# Mutating a minibinder against a Klebsiella BapA/Bap/LapF family protein

The target is the BapA/Bap/LapF family prefix-like domain-containing protein of Klebsiella pneumoniae.

Target sequence: MKNINITAKDTGVKYTVDGNLVNLNTQSVVVLHIKREDISSFSRQGNDLVLKINDGSTLTLKDFFVNDANGHHSDLVLQDDDSGALWWLEGAGTSDAHYSLISDI

Starting minibinder: SDAELILKIEAGDLEIDIYRRRSGELFAIIREKSSGETLEVRLERREASLFRAFMKNGALPILLALIARLARRFRRWRRRRRQ

Co-folded model of the target and the binder:
Amino acid sequence: MKNINITAKDTGVKYTVDGNLVNLNTQSVVVLHIKREDISSFSRQGNDLVLKINDGSTLTLKDFFVNDANGHHSDLVLQDDDSGALWWLEGAGTSDAHYSLISDI
Amino acid sequence: SDAELILKIEAGDLEIDIYRRRSGELFAIIREKSSGETLEVRLERREASLFRAFMKNGALPILLALIARLARRFRRWRRRRRQ
Repeated sequence: MKNINITAKDTGVKYTVDGNLVNLNTQSVVVLHIKREDISSFSRQGNDLVLKINDGSTLTLKDFFVNDANGHHSDLVLQDDDSGALWWLEGAGTSDAHYSLISDI
Repeated sequence: SDAELILKIEAGDLEIDIYRRRSGELFAIIREKSSGETLEVRLERREASLFRAFMKNGALPILLALIARLARRFRRWRRRRRQ
């Protein structure tokens, strides 16, 4: 996957990487430039979030579920580049996972 | 072009874009957002090692060390220009 945007929450440092495996070192906000309908499934594998993409590829966000000192894990946002819409994933790793439309990260 | 953008970083007022040439050479373009000033530098041996380690493991402290080294080179360069 290309153009994966990562912001480390504790420092505000932002970086952009390409790949199918991203090692999150600290609690982060991850923005993917794909649509909600492009993802066939999510799964939690230990502390990792695994996305299966409709094209048959996978993306692994390692340590996504590792909590900070306040009990918060990382966040996933999907940015629809056609509309500019930002979809925040709530309830990641649970049966209640769903998206909320947000105006700003 | 003869270079590929590999890593794009934003840290405070600096944007740091790291490229690889077809030769395998790594270089960075460092831009200060407030002034628009830019500097292109070839990554030194230690900076290239930090870059490769970060790309392999995603460890934020390694990225911060790389940023700190590149920011110092940018500030030193800017100081010389303004004297």

All structures here are computed rather than measured, and every effect on binding is a prediction drawn from them.

## Round 1: L60M

Binder Leu60, in helix 2, rests against target Ala8, Asn25 and Thr26 and makes a backbone hydrogen bond to Asn25. With methionine in its place, predicted affinity rises, and this variant becomes the parent, the design on which further mutations are made. Met60 keeps target Ala8 and Thr26 but loses Asn25, and binder Glu10 stops packing against target Lys14. These losses do not explain the gain, though a flexible, unbranched chain may fit more easily.

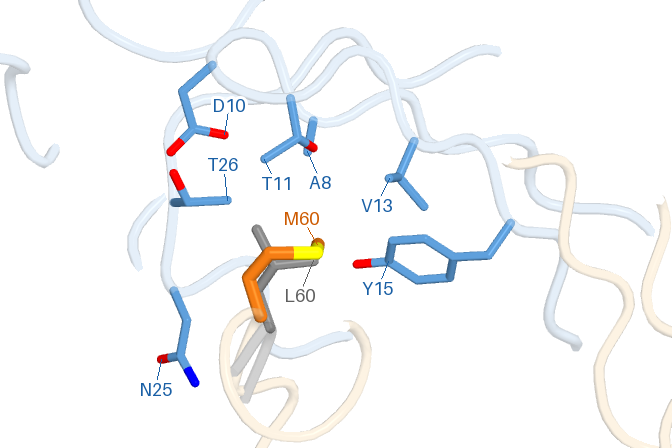
L60M, with the old side chain in gray, the new one in orange, and target residues including Ala8, Asn25 and Thr26 in blue. The close-ups each come from a single predicted structure, whose polar contacts are dashed; the discussion ignores those that don't recur across predictions.

## Round 2: I9M

Ile9, in binder strand 1, only grazes target Val13, Lys14 and Tyr15. Methionine here is expected to reduce affinity sharply, so the parent stays. The variant cannot be placed reliably on the target. Isoleucine's β-branched side chain favors an extended backbone and may help shape this strand.

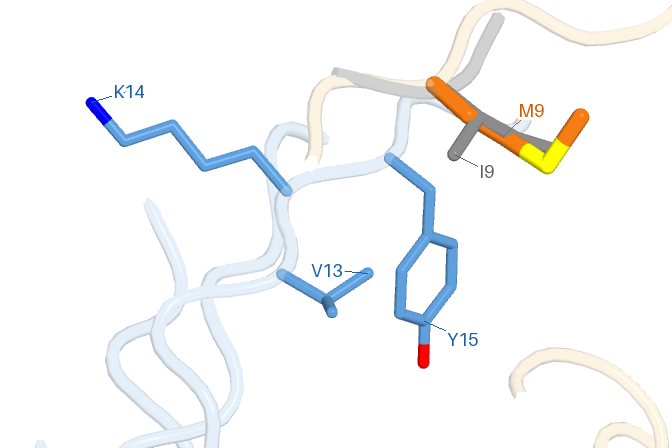
I9M beside target Val13, Lys14 and Tyr15.

## Round 3: E10D

Binder Glu10, also in strand 1, pairs backbone to backbone with target Lys14. Shortening it to aspartate is predicted to destabilize the complex, and the mutation is dropped. The hydrogen bond survives, so the cost may lie in aspartate's poorer suitability for strands or its shorter reach toward the lysine's charge.

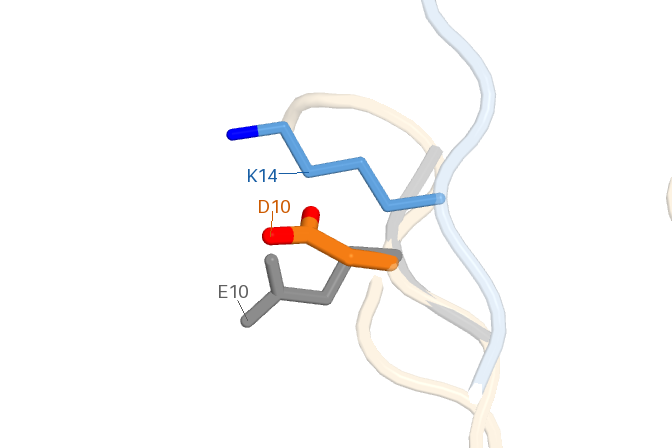
E10D beside target Lys14.

## Round 4: E15L and A59S

Binder Glu15, in strand 2, has no lasting contact with the target, while binder Ala59, in a loop, brushes target Asn25. Changing them to leucine and serine is expected to help, and both are carried forward. Neither new residue gains a contact, but binder Lys8 now packs against target Thr16, and binder Glu10 against target Lys14. The effect may be indirect and cannot be assigned to either mutation alone.

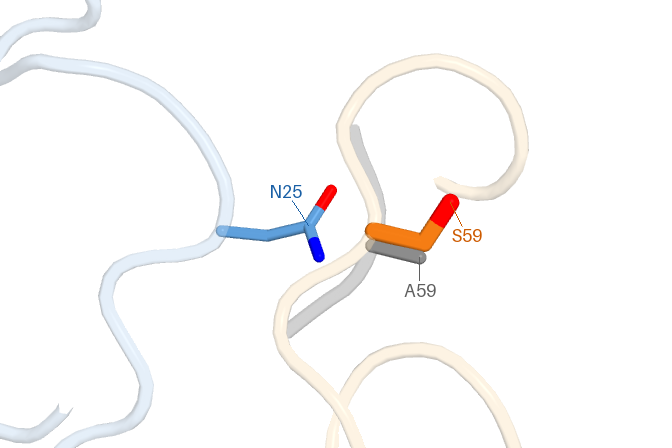
A59S near target Asn25.

## Round 5: E40R

Glu40, in binder strand 4, does not engage the target steadily. The predicted effect of reversing its charge with arginine is negative, and the parent stands. Arg40 finds no steady partner on the target either, and binder Lys56 loses a backbone hydrogen bond to target Asn23. Altered electrostatics within the binder may shift how it sits.

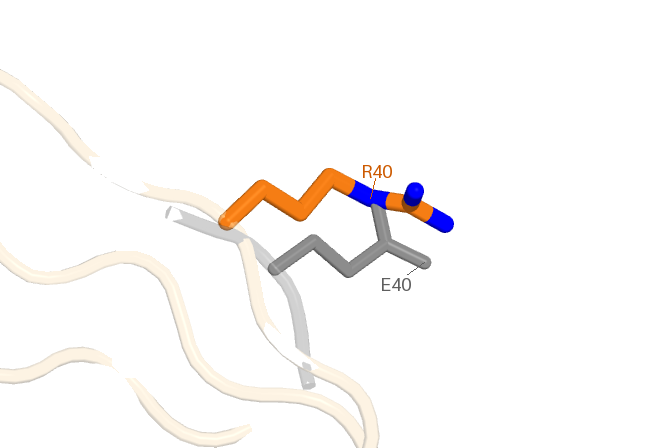
E40R, with no target residue close enough to be drawn.

## Round 6: L7P

Binder Leu7, in strand 1, lies against target Tyr15. Predicted affinity falls steeply when proline replaces it, so leucine is retained. No dependable bound arrangement emerges. Proline lacks an amide hydrogen and restricts the backbone, which probably distorts the strand right beside the pairing of binder Lys8 with target Thr16.

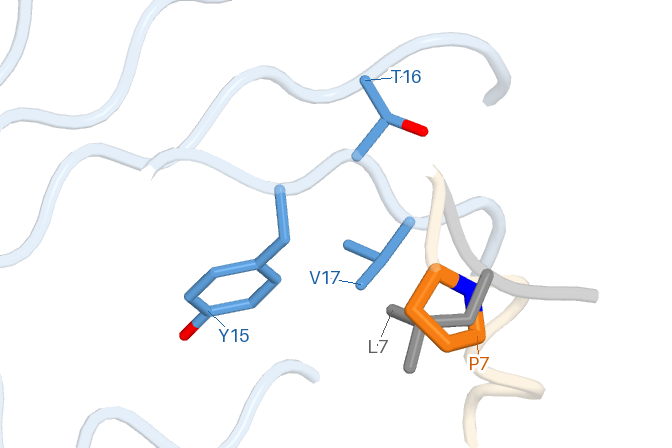
L7P beside target Tyr15, Thr16 and Val17.

## Round 7: N57T

Asn57, in binder helix 1, makes only glancing contact with target Asn23 and Asn25. Threonine is expected to enhance affinity and joins the parent. Thr57 touches the same residues just as lightly, so the contacts leave the improvement unexplained.

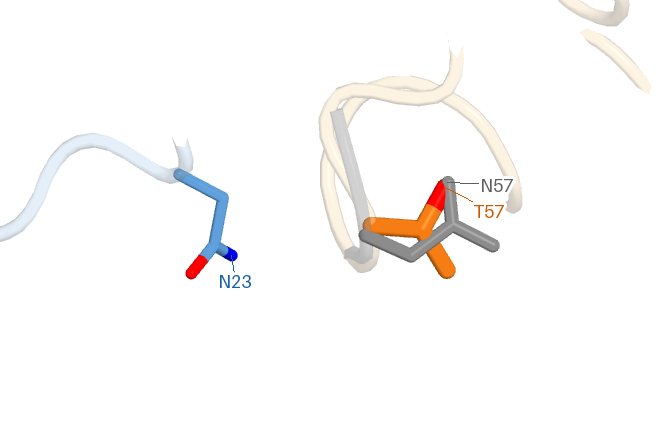
N57T near target Asn23.

## Round 8: G58Q

Binder Gly58, in the loop between helices 1 and 2, scarcely reaches target Asn23 and Asn25. Glutamine here is predicted to stabilize the complex greatly and is carried forward.

Gln58 packs against target Val17, Val22 and Asn23, hydrogen-bonds to the backbone of target Leu21 and Asn23, and uses its own backbone to bond to target Asn25. A side-chain amide can both donate and accept hydrogen bonds, which likely suits this stretch of exposed backbone.

The neighbors adjust too. Binder Lys8 adds a backbone hydrogen bond to target Thr16, and binder Thr57 takes over from Lys56 in bonding to target Asn23. Binder Met60 trades target Ala8 for Tyr15, against which binder Leu7 no longer packs.

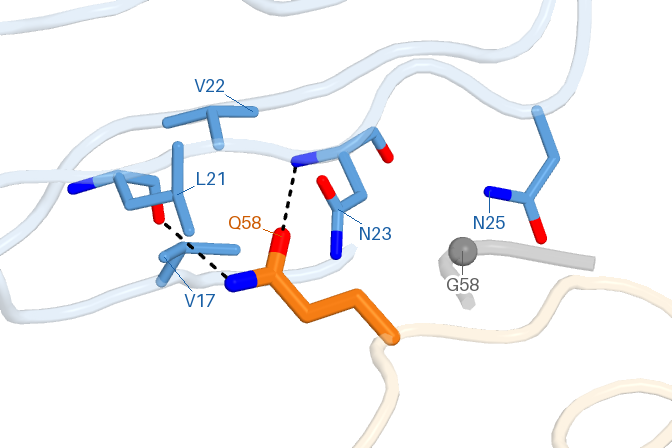
G58Q among target Val17, Leu21, Val22, Asn23 and Asn25.

## Round 9: A11L

Ala11, in binder strand 1, lightly touches target Val13. Enlarging it to leucine leaves predicted affinity about the same, and the mutation is not kept. Leu11 does pack against that valine, but extra hydrophobic contact here apparently adds little.

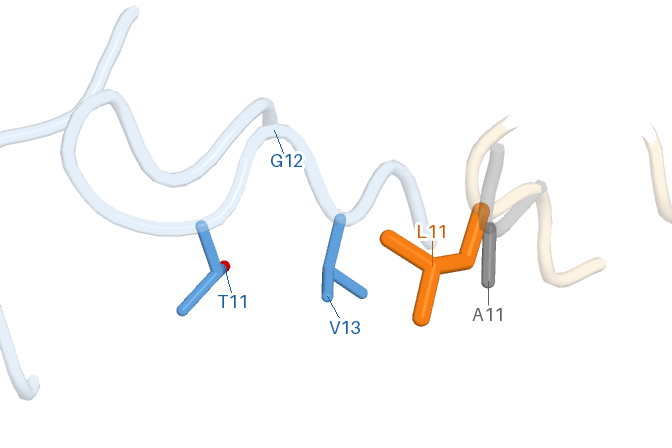
A11L beside target Thr11, Gly12 and Val13.

## Round 10: Q58E

Binder Gln58 offers its amide to the backbone of target Leu21 and Asn23. Glutamate, similar in shape but charged, is expected to hurt badly, so glutamine remains. Glu58 holds on to target Val22, Asn23 and Asn25 and gains a hydrogen bond to target Tyr15, but loses Val17 and Leu21. Binder Lys8 also loosens its hold on target Thr16. A carboxylate cannot donate a hydrogen bond, which probably accounts for the lost Leu21 bond.

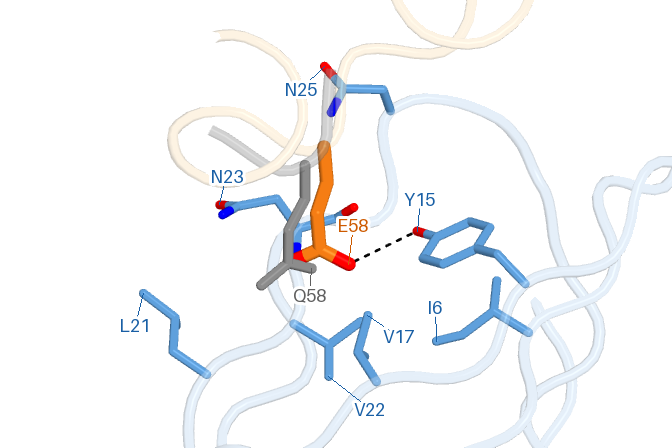
Q58E with target residues including Tyr15, Leu21, Val22 and Asn23.

## Round 11: I67F

Ile67, in binder helix 2, leans on target Val13. The predicted effect of phenylalanine is roughly neutral, and the parent is unchanged. Phe67 has no persistent target contact, but binder Leu64 now meets target Val13, and binder Glu4 forms a salt bridge with target Lys2. These gains may offset the loss.

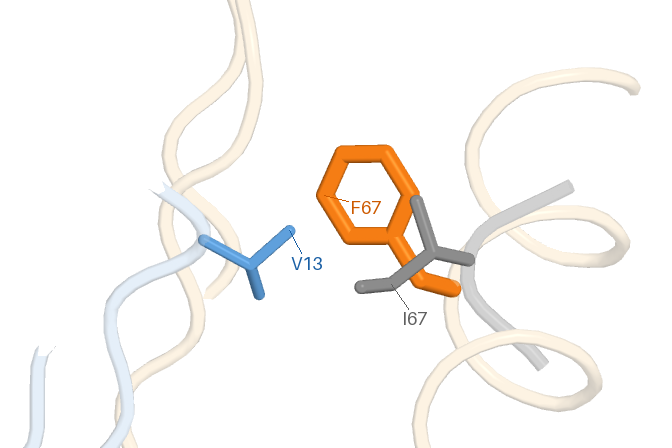
I67F near target Val13.

## Round 12: Q58R

From the binder's loop, Gln58 fits against target Val17, Val22 and Asn23. Arginine is predicted to destabilize the complex severely and is set aside. Arg58 retains only packing against target Asn23, and binder Met60 loses its contacts with target Asn25. The long, charged side chain is probably too large to reproduce the amide's hydrogen bonds.

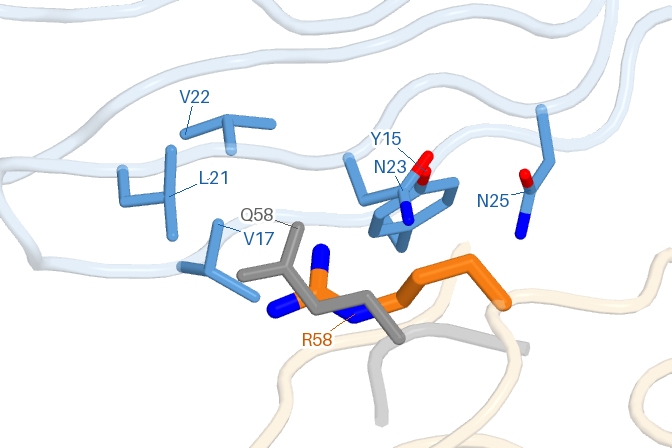
Q58R with target residues including Val17, Val22, Asn23 and Asn25.

## Round 13: K8Q and Q58L

Binder Lys8 hydrogen-bonds to and packs against target Thr16, while binder Gln58 bonds to the backbone of target Leu21 and Asn23. With glutamine at 8 and leucine at 58, predicted affinity falls far below the parent's, and neither is kept. Gln8 preserves only the backbone pairing. Leu58 packs against target Val22 and Asn23, but its side chain cannot form hydrogen bonds. That plausibly contributes, although the two mutations' effects cannot be separated.

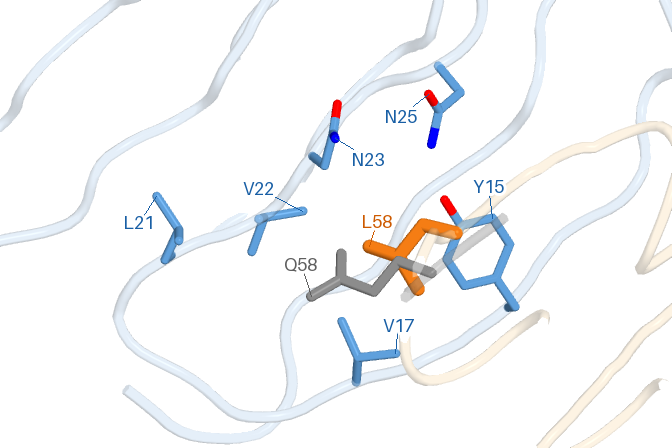
Q58L with target residues including Leu21, Val22 and Asn23.

## Round 14: M60W and L63E

In binder helix 2, Met60 and Leu63 both lie against target Tyr15, and Met60 also engages target Asn25. Tryptophan at 60 together with glutamate at 63 is expected to reduce affinity greatly, so both are discarded. The modeled complex is too uncertain for contacts to be read. Added bulk, a charge in a hydrophobic cluster, or both could be responsible.

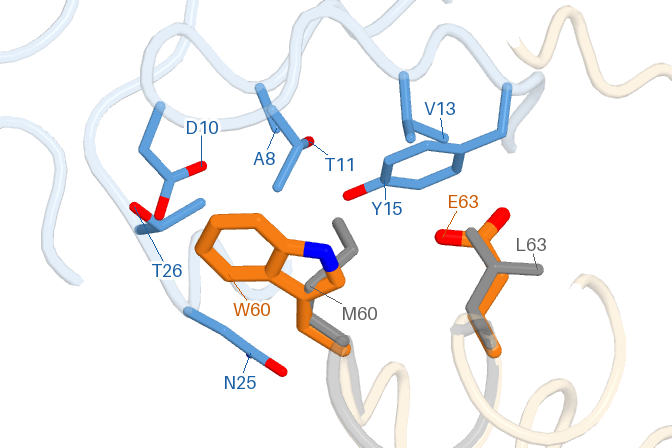
M60W and L63E laid onto the parent's pose, with target residues including Ala8, Val13, Tyr15 and Asn25.

## Round 15: Q58S

Binder Gln58 extends from its loop to target Val17, Leu21 and Val22, as well as Asn23. The predicted effect of serine is strongly negative, and the parent stays. Ser58 still packs against target Asn23 and bonds to its backbone, but the position's other contacts disappear. A polar group seems insufficient without glutamine's reach.

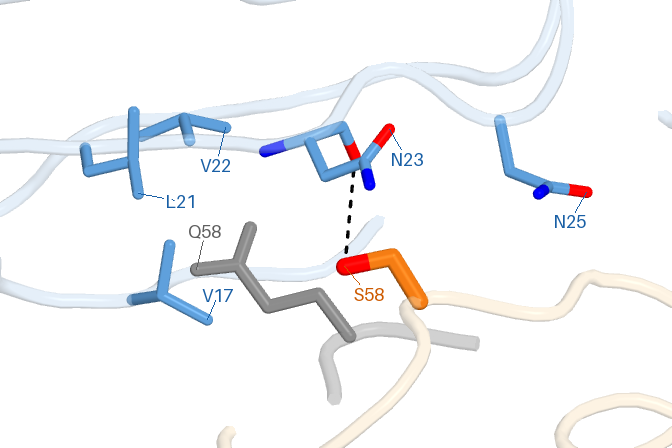
Q58S among target Val17, Leu21, Val22, Asn23 and Asn25.

## Round 16: L7F and I9M

In the parent's strand 1, Leu7 skims target Tyr15 and Thr16, and Ile9 skims target Val13 through Tyr15. Replacing them with phenylalanine and methionine is expected to hurt, and the pair is dropped. Both new side chains pack against target Tyr15, but binder Lys8 loses packing and a hydrogen bond with target Thr16, and binder Gln58 loses target Val17. The new packing may displace more useful contacts, though neither mutation is isolated in this parent.

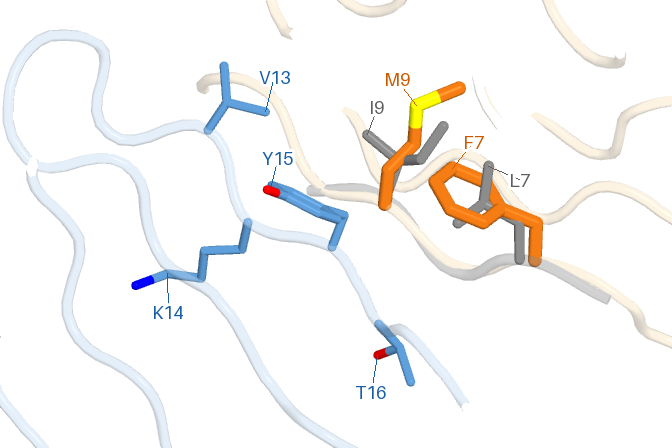
L7F and I9M beside target Val13, Lys14, Tyr15 and Thr16.

## Round 17: I6S

Ile6, in binder strand 1, has marginal contact with target Thr16. Serine is expected neither to help nor to hurt appreciably, so isoleucine stays. Ser6 makes no steady contact, suggesting that this position contributes little to the interface.

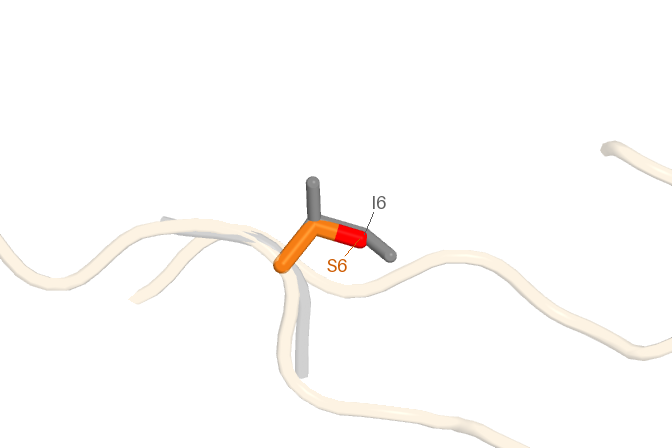
I6S, with no target residue near enough to be shown.

## Round 18: Q58T

Binder Gln58 combines packing against target Val17 and Val22 with hydrogen bonds to the neighboring target backbone. Threonine is predicted to destabilize the complex markedly and is not adopted. Like serine, Thr58 keeps only packing and a hydrogen bond with target Asn23. It is probably also too short, and its extra methyl group does not recover the valines.

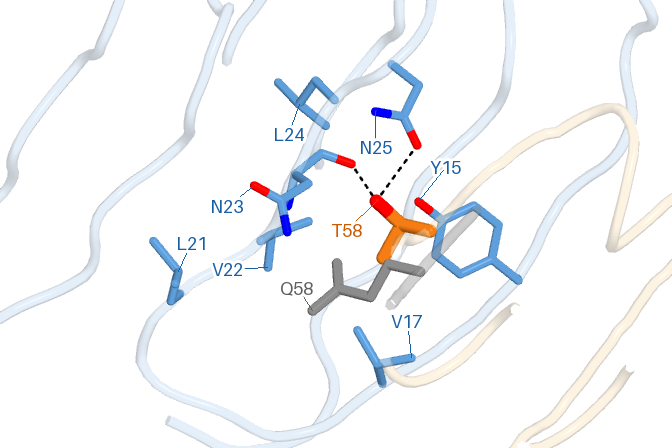
Q58T with target residues including Val17, Leu21, Val22 and Asn23.

## The resulting design

The best design is the parent established in round 8. It carries E15L, N57T, G58Q, A59S and L60M, has a confidently modeled interface, and is predicted to bind far better than the starting minibinder.

Final sequence: SDAELILKIEAGDLLIDIYRRRSGELFAIIREKSSGETLEVRLERREASLFRAFMKTQSMPILLALIARLARRFRRWRRRRRQ

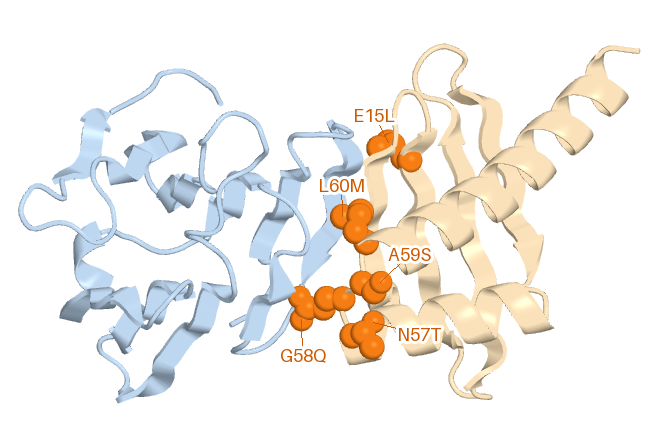
The whole final complex, with the target in pale blue, the binder in pale orange, and side chains that differ from the start as orange spheres.

## What this target wants from a binder

The predictions most clearly favor glutamine at binder position 58, a neutral amide long enough to pack against target Val17 and Val22 while bonding to the backbone of Leu21 and Asn23. Every replacement tried, whether charged, short or hydrophobic, loses target Val17 and Leu21.

They also favor a regular binder strand 1, with Lys8 and Glu10 pairing through their backbones with target Thr16 and Lys14 and offering long side chains for packing. Hydrophobic binder residues complete the modeled interface: Phe54, Met60 and Leu63 against target Tyr15, and Ile67 against target Val13. Threonine is preferred to asparagine at binder position 57, while positions 6, 11 and 67 tolerate the substitutions tried.

On the binder, the predictions argue against proline at 7, methionine at 9, aspartate at 10, arginine at 40, and tryptophan at 60 combined with glutamate at 63. Extra packing against target Val13 or Tyr15 is not in itself expected to enhance affinity, particularly when it costs contacts made by binder Lys8 and Gln58.